# Side-chain swaps in a minibinder against an Actinomycetes toxin deaminase

The target is the nucleic acid/nucleotide deaminase of a polymorphic system toxin from Actinomycetes, or possibly one domain of it.

Target sequence: MTTRSTLAPHVIPWAGEVVLPERTILTPAGVFYADPRVDRGSRDDDQVLWLVCGGQQTGRRVFQVMHPARQREAMRALRCVTCNEPGARNADGMLWLLPLLAEGTGWEGVQTTVPPSCEPCADRVAERCPWMRDGYVRLRVRVAEQIGVRGTLYPRPGQPDPVRSDVLVRYDSPDARYVVARYAVRELSEATVEAIVTNPAGTACPYADAALMKGISS

Starting binder sequence: MLKEFVEFLKEFFKKKTLTKKDIDEYAEKVEEFEDEFGELLEIPDLSPNETLIIFKDKNGEEIKVIVKF

The predicted pose of the binder on its target:
Amino acid sequence: MTTRSTLAPHVIPWAGEVVLPERTILTPAGVFYADPRVDRGSRDDDQVLWLVCGGQQTGRRVFQVMHPARQREAMRALRCVTCNEPGARNADGMLWLLPLLAEGTGWEGVQTTVPPSCEPCADRVAERCPWMRDGYVRLRVRVAEQIGVRGTLYPRPGQPDPVRSDVLVRYDSPDARYVVARYAVRELSEATVEAIVTNPAGTACPYADAALMKGISS
Amino acid sequence: MLKEFVEFLKEFFKKKTLTKKDIDEYAEKVEEFEDEFGELLEIPDLSPNETLIIFKDKNGEEIKVIVKF
């Protein structure tokens, strides 16, 4: 009997896909990779620096994180987290599937690292989702501004501050020059709850912490 | 040369936003510097008129050069 890894979303890395330990240089203009060829190839449209992944699609899937380049592109182009086809739209907006938030928390203004979904993949998630252990919401979103990145924030040159991991950095922040991103972040507004699904079968959701961003208020 | 690299960096560090062209030019200048001198390690500011360039030369030795302007 074989556990099928083809059910894992497009953005989930394989164990063989590893973060490369590229050396960084802190400068007055921001953080750069020491290798200029790597640096030039690791920038998004806002010139934010990104983690570099290498290796091969081998081994088990690693559900604790997403692949930086695939997650970035899916978020940029509003592509399905699972199959990389366009996210589904209807009259109420584009479809997102997110883990359930704590009771009493509204969905308006949720900041997420999870890309949208298409309808076929959303239907399969409802039946066979390894990510949505405690349930999930089908959210229709009219405005999904890409507001920044989540990643490692470096101090300015000469500052004693420690490197800070897993920090949300908005594009309009001066800190954007000093972050090495792992996730693009969208803020979901004008959002309508289409359905709430409980009791999904499967394993724990590796996205739950990323989707439940602190500081969201609605 | 080294002074030309420093002059490029001075103009580069004045930019309020970095475009793709800016990143490409930076990469090109760093490649040229490394081809001639060695592996670039750090470029800390010393003062408004002094820049420090720290690199590992072709023999593996760490070199610190102060460039005044």

All structures and effects on binding described here are computational predictions, not measurements.

(1) The first mutant has phenylalanine in place of Glu34, in the binder's second helix, and is predicted to bind better than the starting design. The glutamate only grazes target Ala34 and Pro36, whereas the phenylalanine rests against Pro36. An aromatic ring probably suits the nonpolar proline ring better than a carboxylate does. This mutant becomes the baseline, the design on which further swaps are made and judged.

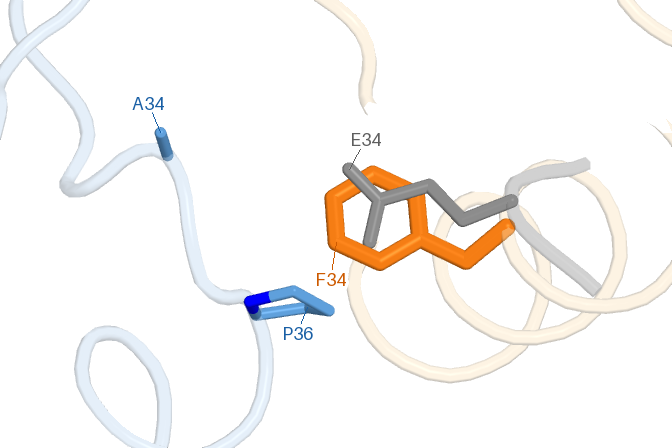
Phenylalanine (orange) in place of binder Glu34 (gray), with target Ala34 and Pro36 (blue). In every panel, a dashed line is a polar contact in that particular model; the text follows the consensus of the predictions, so the two can differ.

(2) With leucine in place of Ala27, also in the second helix, binding is expected to strengthen. Alanine touches target Pro36 and Arg40; leucine keeps both and reaches Asp39, suggesting that it fills more space against this target helix. Elsewhere, binder Leu18 gains contact with target Ala29 and Arg177, and binder Lys20 with target Gln47, while binder Asp24 loses its salt bridge to Arg40. The swap is carried forward.

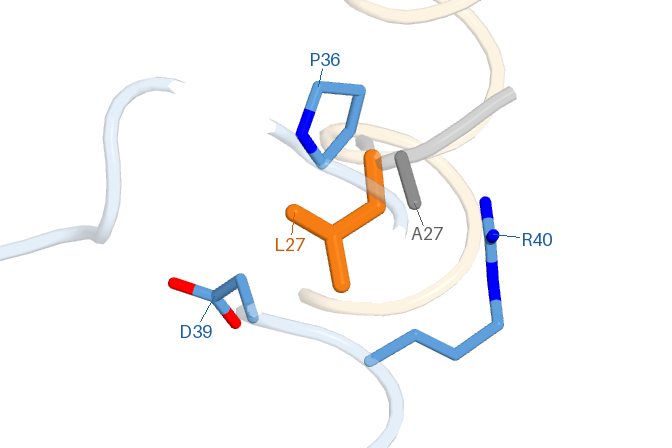
Leucine in place of binder Ala27, with target Pro36, Asp39 and Arg40.

(3) The mutant with glutamate in place of Lys20 and phenylalanine in place of Leu40 is dropped: it is predicted to bind far worse. In the baseline, Lys20 in the second helix meets target Gln47, while Leu40 in the first strand lies against target Ile25 and makes a backbone hydrogen bond to target Arg23. The mutant cannot be placed reliably on the target, and the charge reversal, the bulkier ring or both could be responsible.

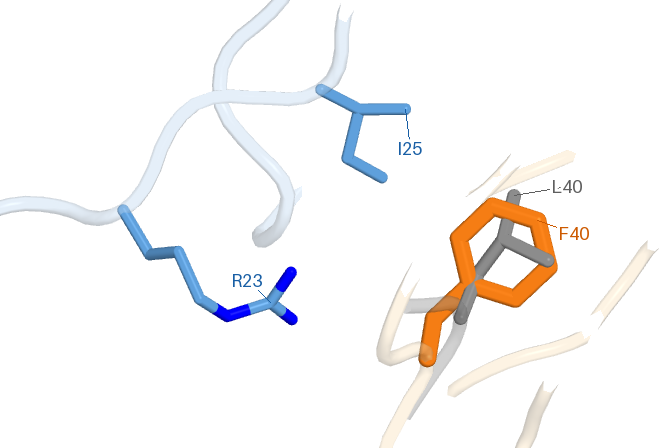
Phenylalanine in place of binder Leu40, overlaid on the baseline pose, with target Arg23 and Ile25.

(4) Modeled here are glutamine in place of Leu18 and asparagine in place of Tyr26, and they appear to impair binding severely. Leu18, in a binder loop, contacts target Ala29 and Arg177, and Tyr26, in the second helix, leans on target Phe32. No dependable binding arrangement emerges for the mutant. Trading hydrophobic surface for polar amides plausibly undermines this packing, though the two effects cannot be separated. The baseline stands.

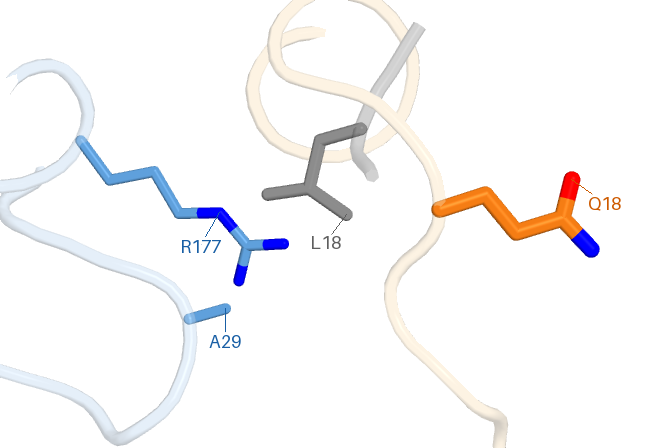
Glutamine in place of binder Leu18, overlaid on the baseline pose, with target Ala29 and Arg177.

(5) When asparagine is put in place of Phe13 and glutamine in place of Leu18, predicted binding weakens sharply. Phe13, in the first helix, covers target Thr27, Pro28 and Ala29, adjoining the patch held by binder Leu18. The mutant's position is again uncertain, and it is discarded. This surface seems to favor nonpolar partners, but the glutamine shared with mutant 4 is not tested alone in either case.

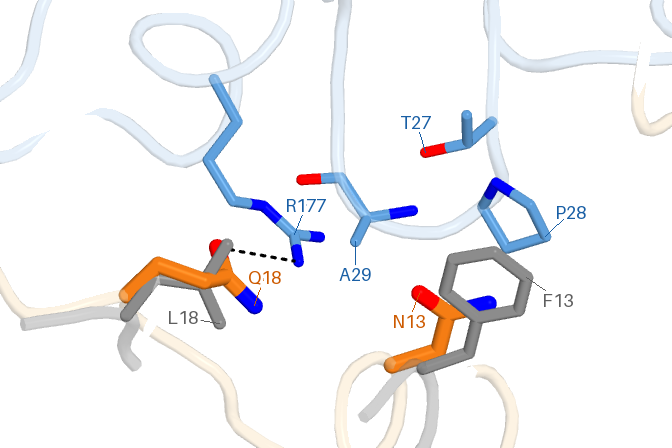
Asparagine in place of binder Phe13 and glutamine in place of Leu18, with target Thr27, Pro28, Ala29 and Arg177.

(6) The mutant with tyrosine in place of Glu31 and proline in place of Asp45 is rejected, with much poorer computed binding. Glu31, in the second helix, touches target Pro36 and Arg37 and forms salt bridges with Arg37 and Arg40; Asp45, in a binder loop, merely brushes target Pro28. Tyrosine cannot supply the negative charge, and proline may constrain the loop unfavorably. Both explanations are tentative because the mutant yields no trustworthy complex.

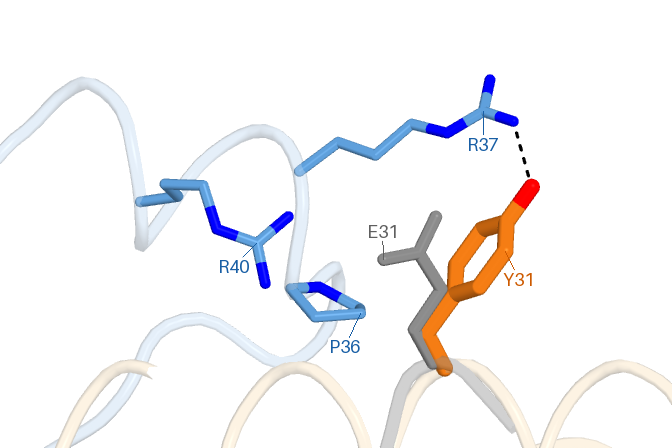
Tyrosine in place of binder Glu31, with target Pro36, Arg37 and Arg40.

(7) Isoleucine is modeled in place of both Leu40 and Leu41, and appears to leave binding about the same. Both strand positions keep their backbone hydrogen bonds to target Arg23, and position 40 still meets target Ile25. Bonds made through the backbone can probably tolerate such a conservative change of side chain. Neither swap is retained.

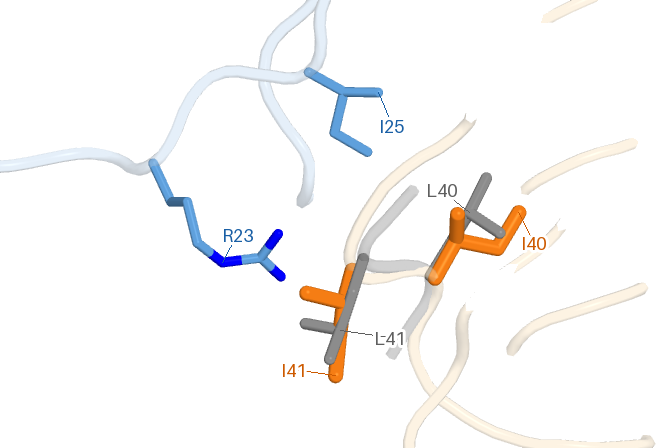
Isoleucine in place of binder Leu40 and Leu41, with target Arg23 and Ile25.

(8) With only isoleucine in place of Leu40, binding is expected to persist essentially unchanged. The contacts with target Arg23 and Ile25 remain, and the baseline stays. This suggests that mutant 7 combines two neutral swaps rather than a gain and a loss that cancel.

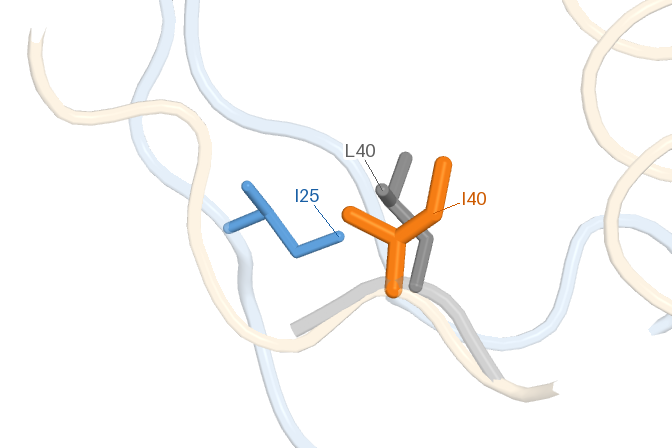
Isoleucine in place of binder Leu40, with target Ile25.

(9) The mutant with glutamate in place of Lys20 and alanine in place of Val30 is set aside: predicted binding falls steeply. These second-helix positions still touch target Gln47 and Pro36, respectively, but the binder shifts and its Glu31 loses the salt bridge to target Arg37. Glutamate at position 20 also occurs in mutant 3, which casts suspicion on it, although the smaller alanine may support Pro36 less well.

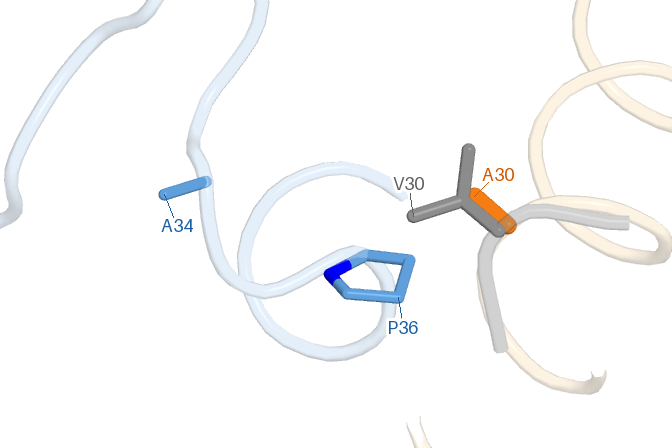
Alanine in place of binder Val30, with target Ala34 and Pro36.

(10) This model carries isoleucine in place of Val30 and phenylalanine in place of Leu40, and the pair is predicted to impair binding. Position 30 keeps its contact with target Pro36, and position 40 those with target Arg23 and Ile25. Binder Glu31, however, loses both its packing and its salt bridge with target Arg37. Added bulk at either site may disturb the fit, and neither swap is kept.

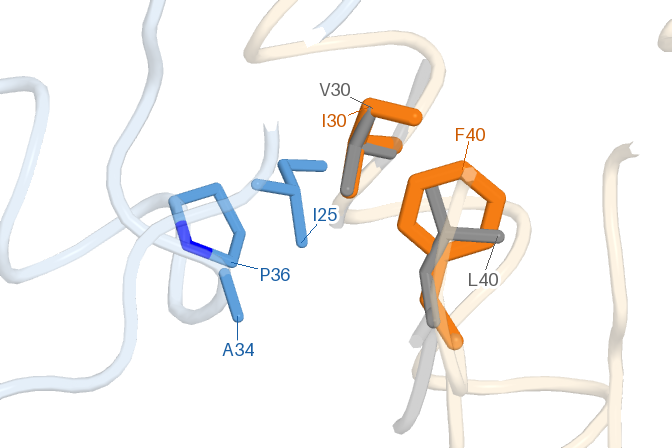
Isoleucine in place of binder Val30 and phenylalanine in place of Leu40, with target Ile25, Ala34 and Pro36.

(11) When aspartate is put in place of Glu28 and threonine in place of Asp45, binding is expected to strengthen. In the second helix, Glu28 hardly reaches target Arg40, whereas the shorter aspartate forms a salt bridge with it, perhaps because its charge is better positioned. In the loop, threonine exchanges a marginal contact with target Pro28 for packing against target Pro157, which may suit its methyl group. Binder Phe13 loses contact with target Ala29. Either swap could account for the gain, and both enter the baseline.

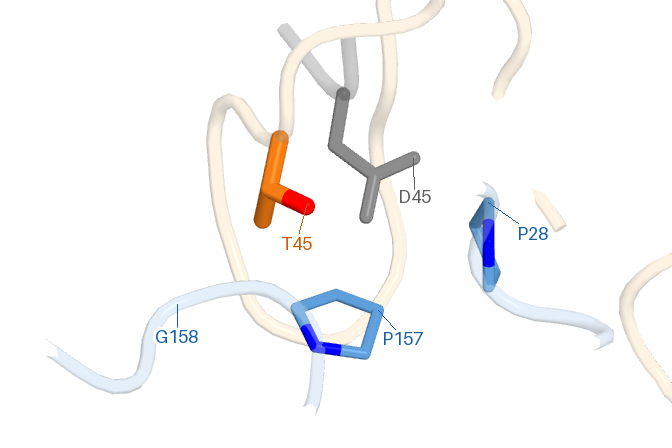
Threonine in place of binder Asp45, with target Pro28, Pro157 and Gly158.

(12) The mutant with threonine in place of Val30 shows no clear gain or loss in predicted binding. Threonine resembles valine in shape, which may explain why it still sits against target Pro36. Binder Leu40 loses its backbone hydrogen bond to target Arg23 at no evident cost. The baseline is unchanged.

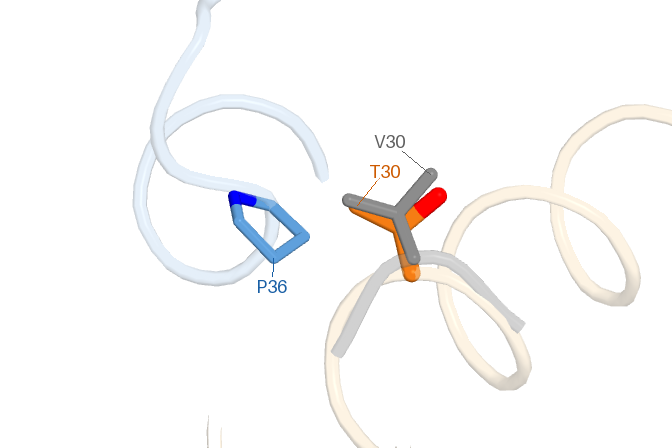
Threonine in place of binder Val30, with target Pro36.

(13) Modeled next is isoleucine in place of Pro44, and it appears to leave binding largely unaffected. Neither residue makes a consistent target contact from this loop position. Elsewhere, binder Lys16 gains a backbone hydrogen bond to target Arg177 while binder Phe69 parts from target Pro28, changes that may offset each other. The swap is not adopted.

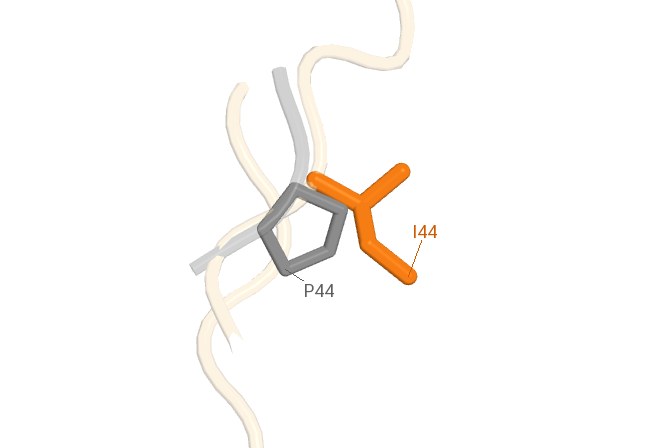
Isoleucine in place of binder Pro44, with no target residue near enough to draw.

(14) With threonine in place of Val30 and glutamine in place of Thr51, binding is expected to stay about level. Position 30 still meets target Pro36, and position 51, in the second strand, touches target Pro28 with either side chain. As in mutant 13, binder Lys16 gains its bond to Arg177 and binder Phe69 leaves Pro28. Both swaps seem tolerated, but the baseline stands.

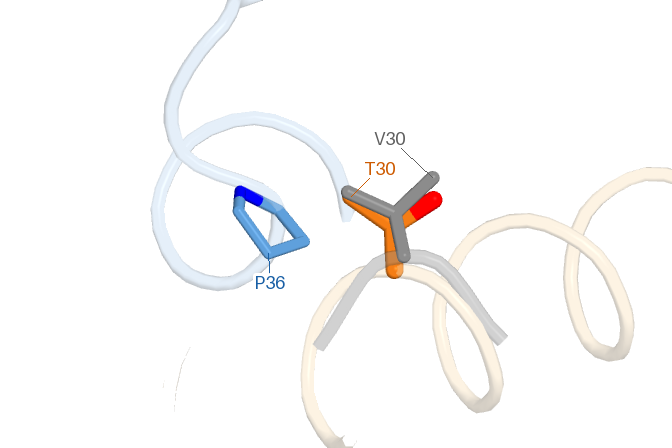
Threonine in place of binder Val30, shown beside target Pro36.

(15) The mutant with tyrosine in place of Phe5 and threonine in place of Val30 is kept: it is predicted to bind better. Position 30 remains against target Pro36, and position 5, in the first helix, has no stable target contact before or after. Because the threonine alone is neutral in mutant 12, the gain probably depends on the tyrosine, by itself or in combination. The contacts do not explain it.

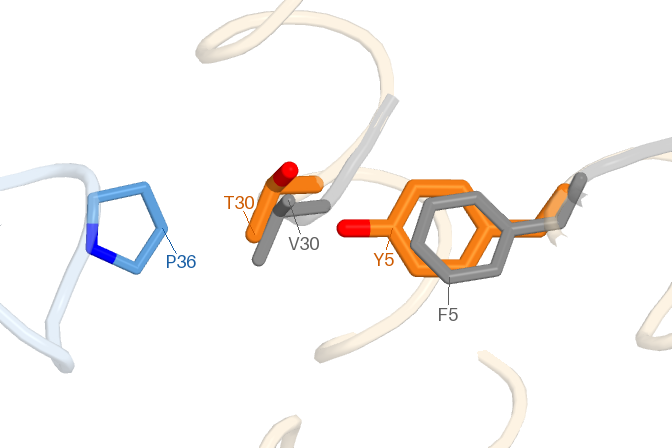
Tyrosine in place of binder Phe5 and threonine in place of Val30, with target Pro36.

Mutant 15 is the best design overall, with a confidently modeled interface and far better predicted binding than the start. It carries the new residues Tyr5, Leu27, Asp28, Thr30, Phe34 and Thr45.

Final binder sequence: MLKEYVEFLKEFFKKKTLTKKDIDEYLDKTEEFFDEFGELLEIPTLSPNETLIIFKDKNGEEIKVIVKF

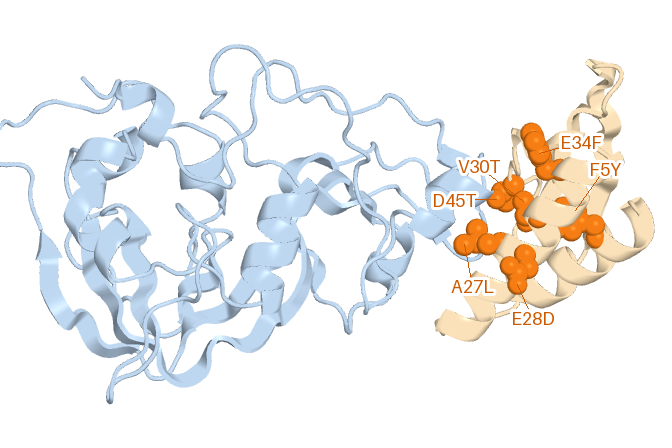
The final complex, with the target in pale blue, the binder in pale orange and the side chains that differ from the start as orange spheres.

The predictions favor a binder whose second helix meets target Pro36 to Arg40 with both nonpolar bulk and negative charge: leucine at 27, acidic residues at 28 and 31 to pair with Arg40, and a compact valine or threonine at 30. Phenylalanine at 34 helps when introduced, although it is not among the final design's main contacts. Hydrophobic binder residues Phe12, Phe13, Leu18 and Tyr26 cover target Thr27 to Ala29 and Phe32, while binder Lys20 and Ile23 meet target Gln47.

Along the binder's first strand, Glu39 and the backbone of Leu41 hold target Arg23, and either leucine or isoleucine at 40 suits target Ile25. In the binder's loops, Lys15 makes a backbone hydrogen bond to target Arg177, and Thr45 reaches target Pro157 and Gly158. Tyrosine at 5 is favored without a steady contact. The predictions argue against polar amides at binder positions 13, 18 and 26, glutamate at 20, phenylalanine at 40, alanine or isoleucine at 30, and tyrosine at 31 with proline at 45, although each of these is seen only in double mutants.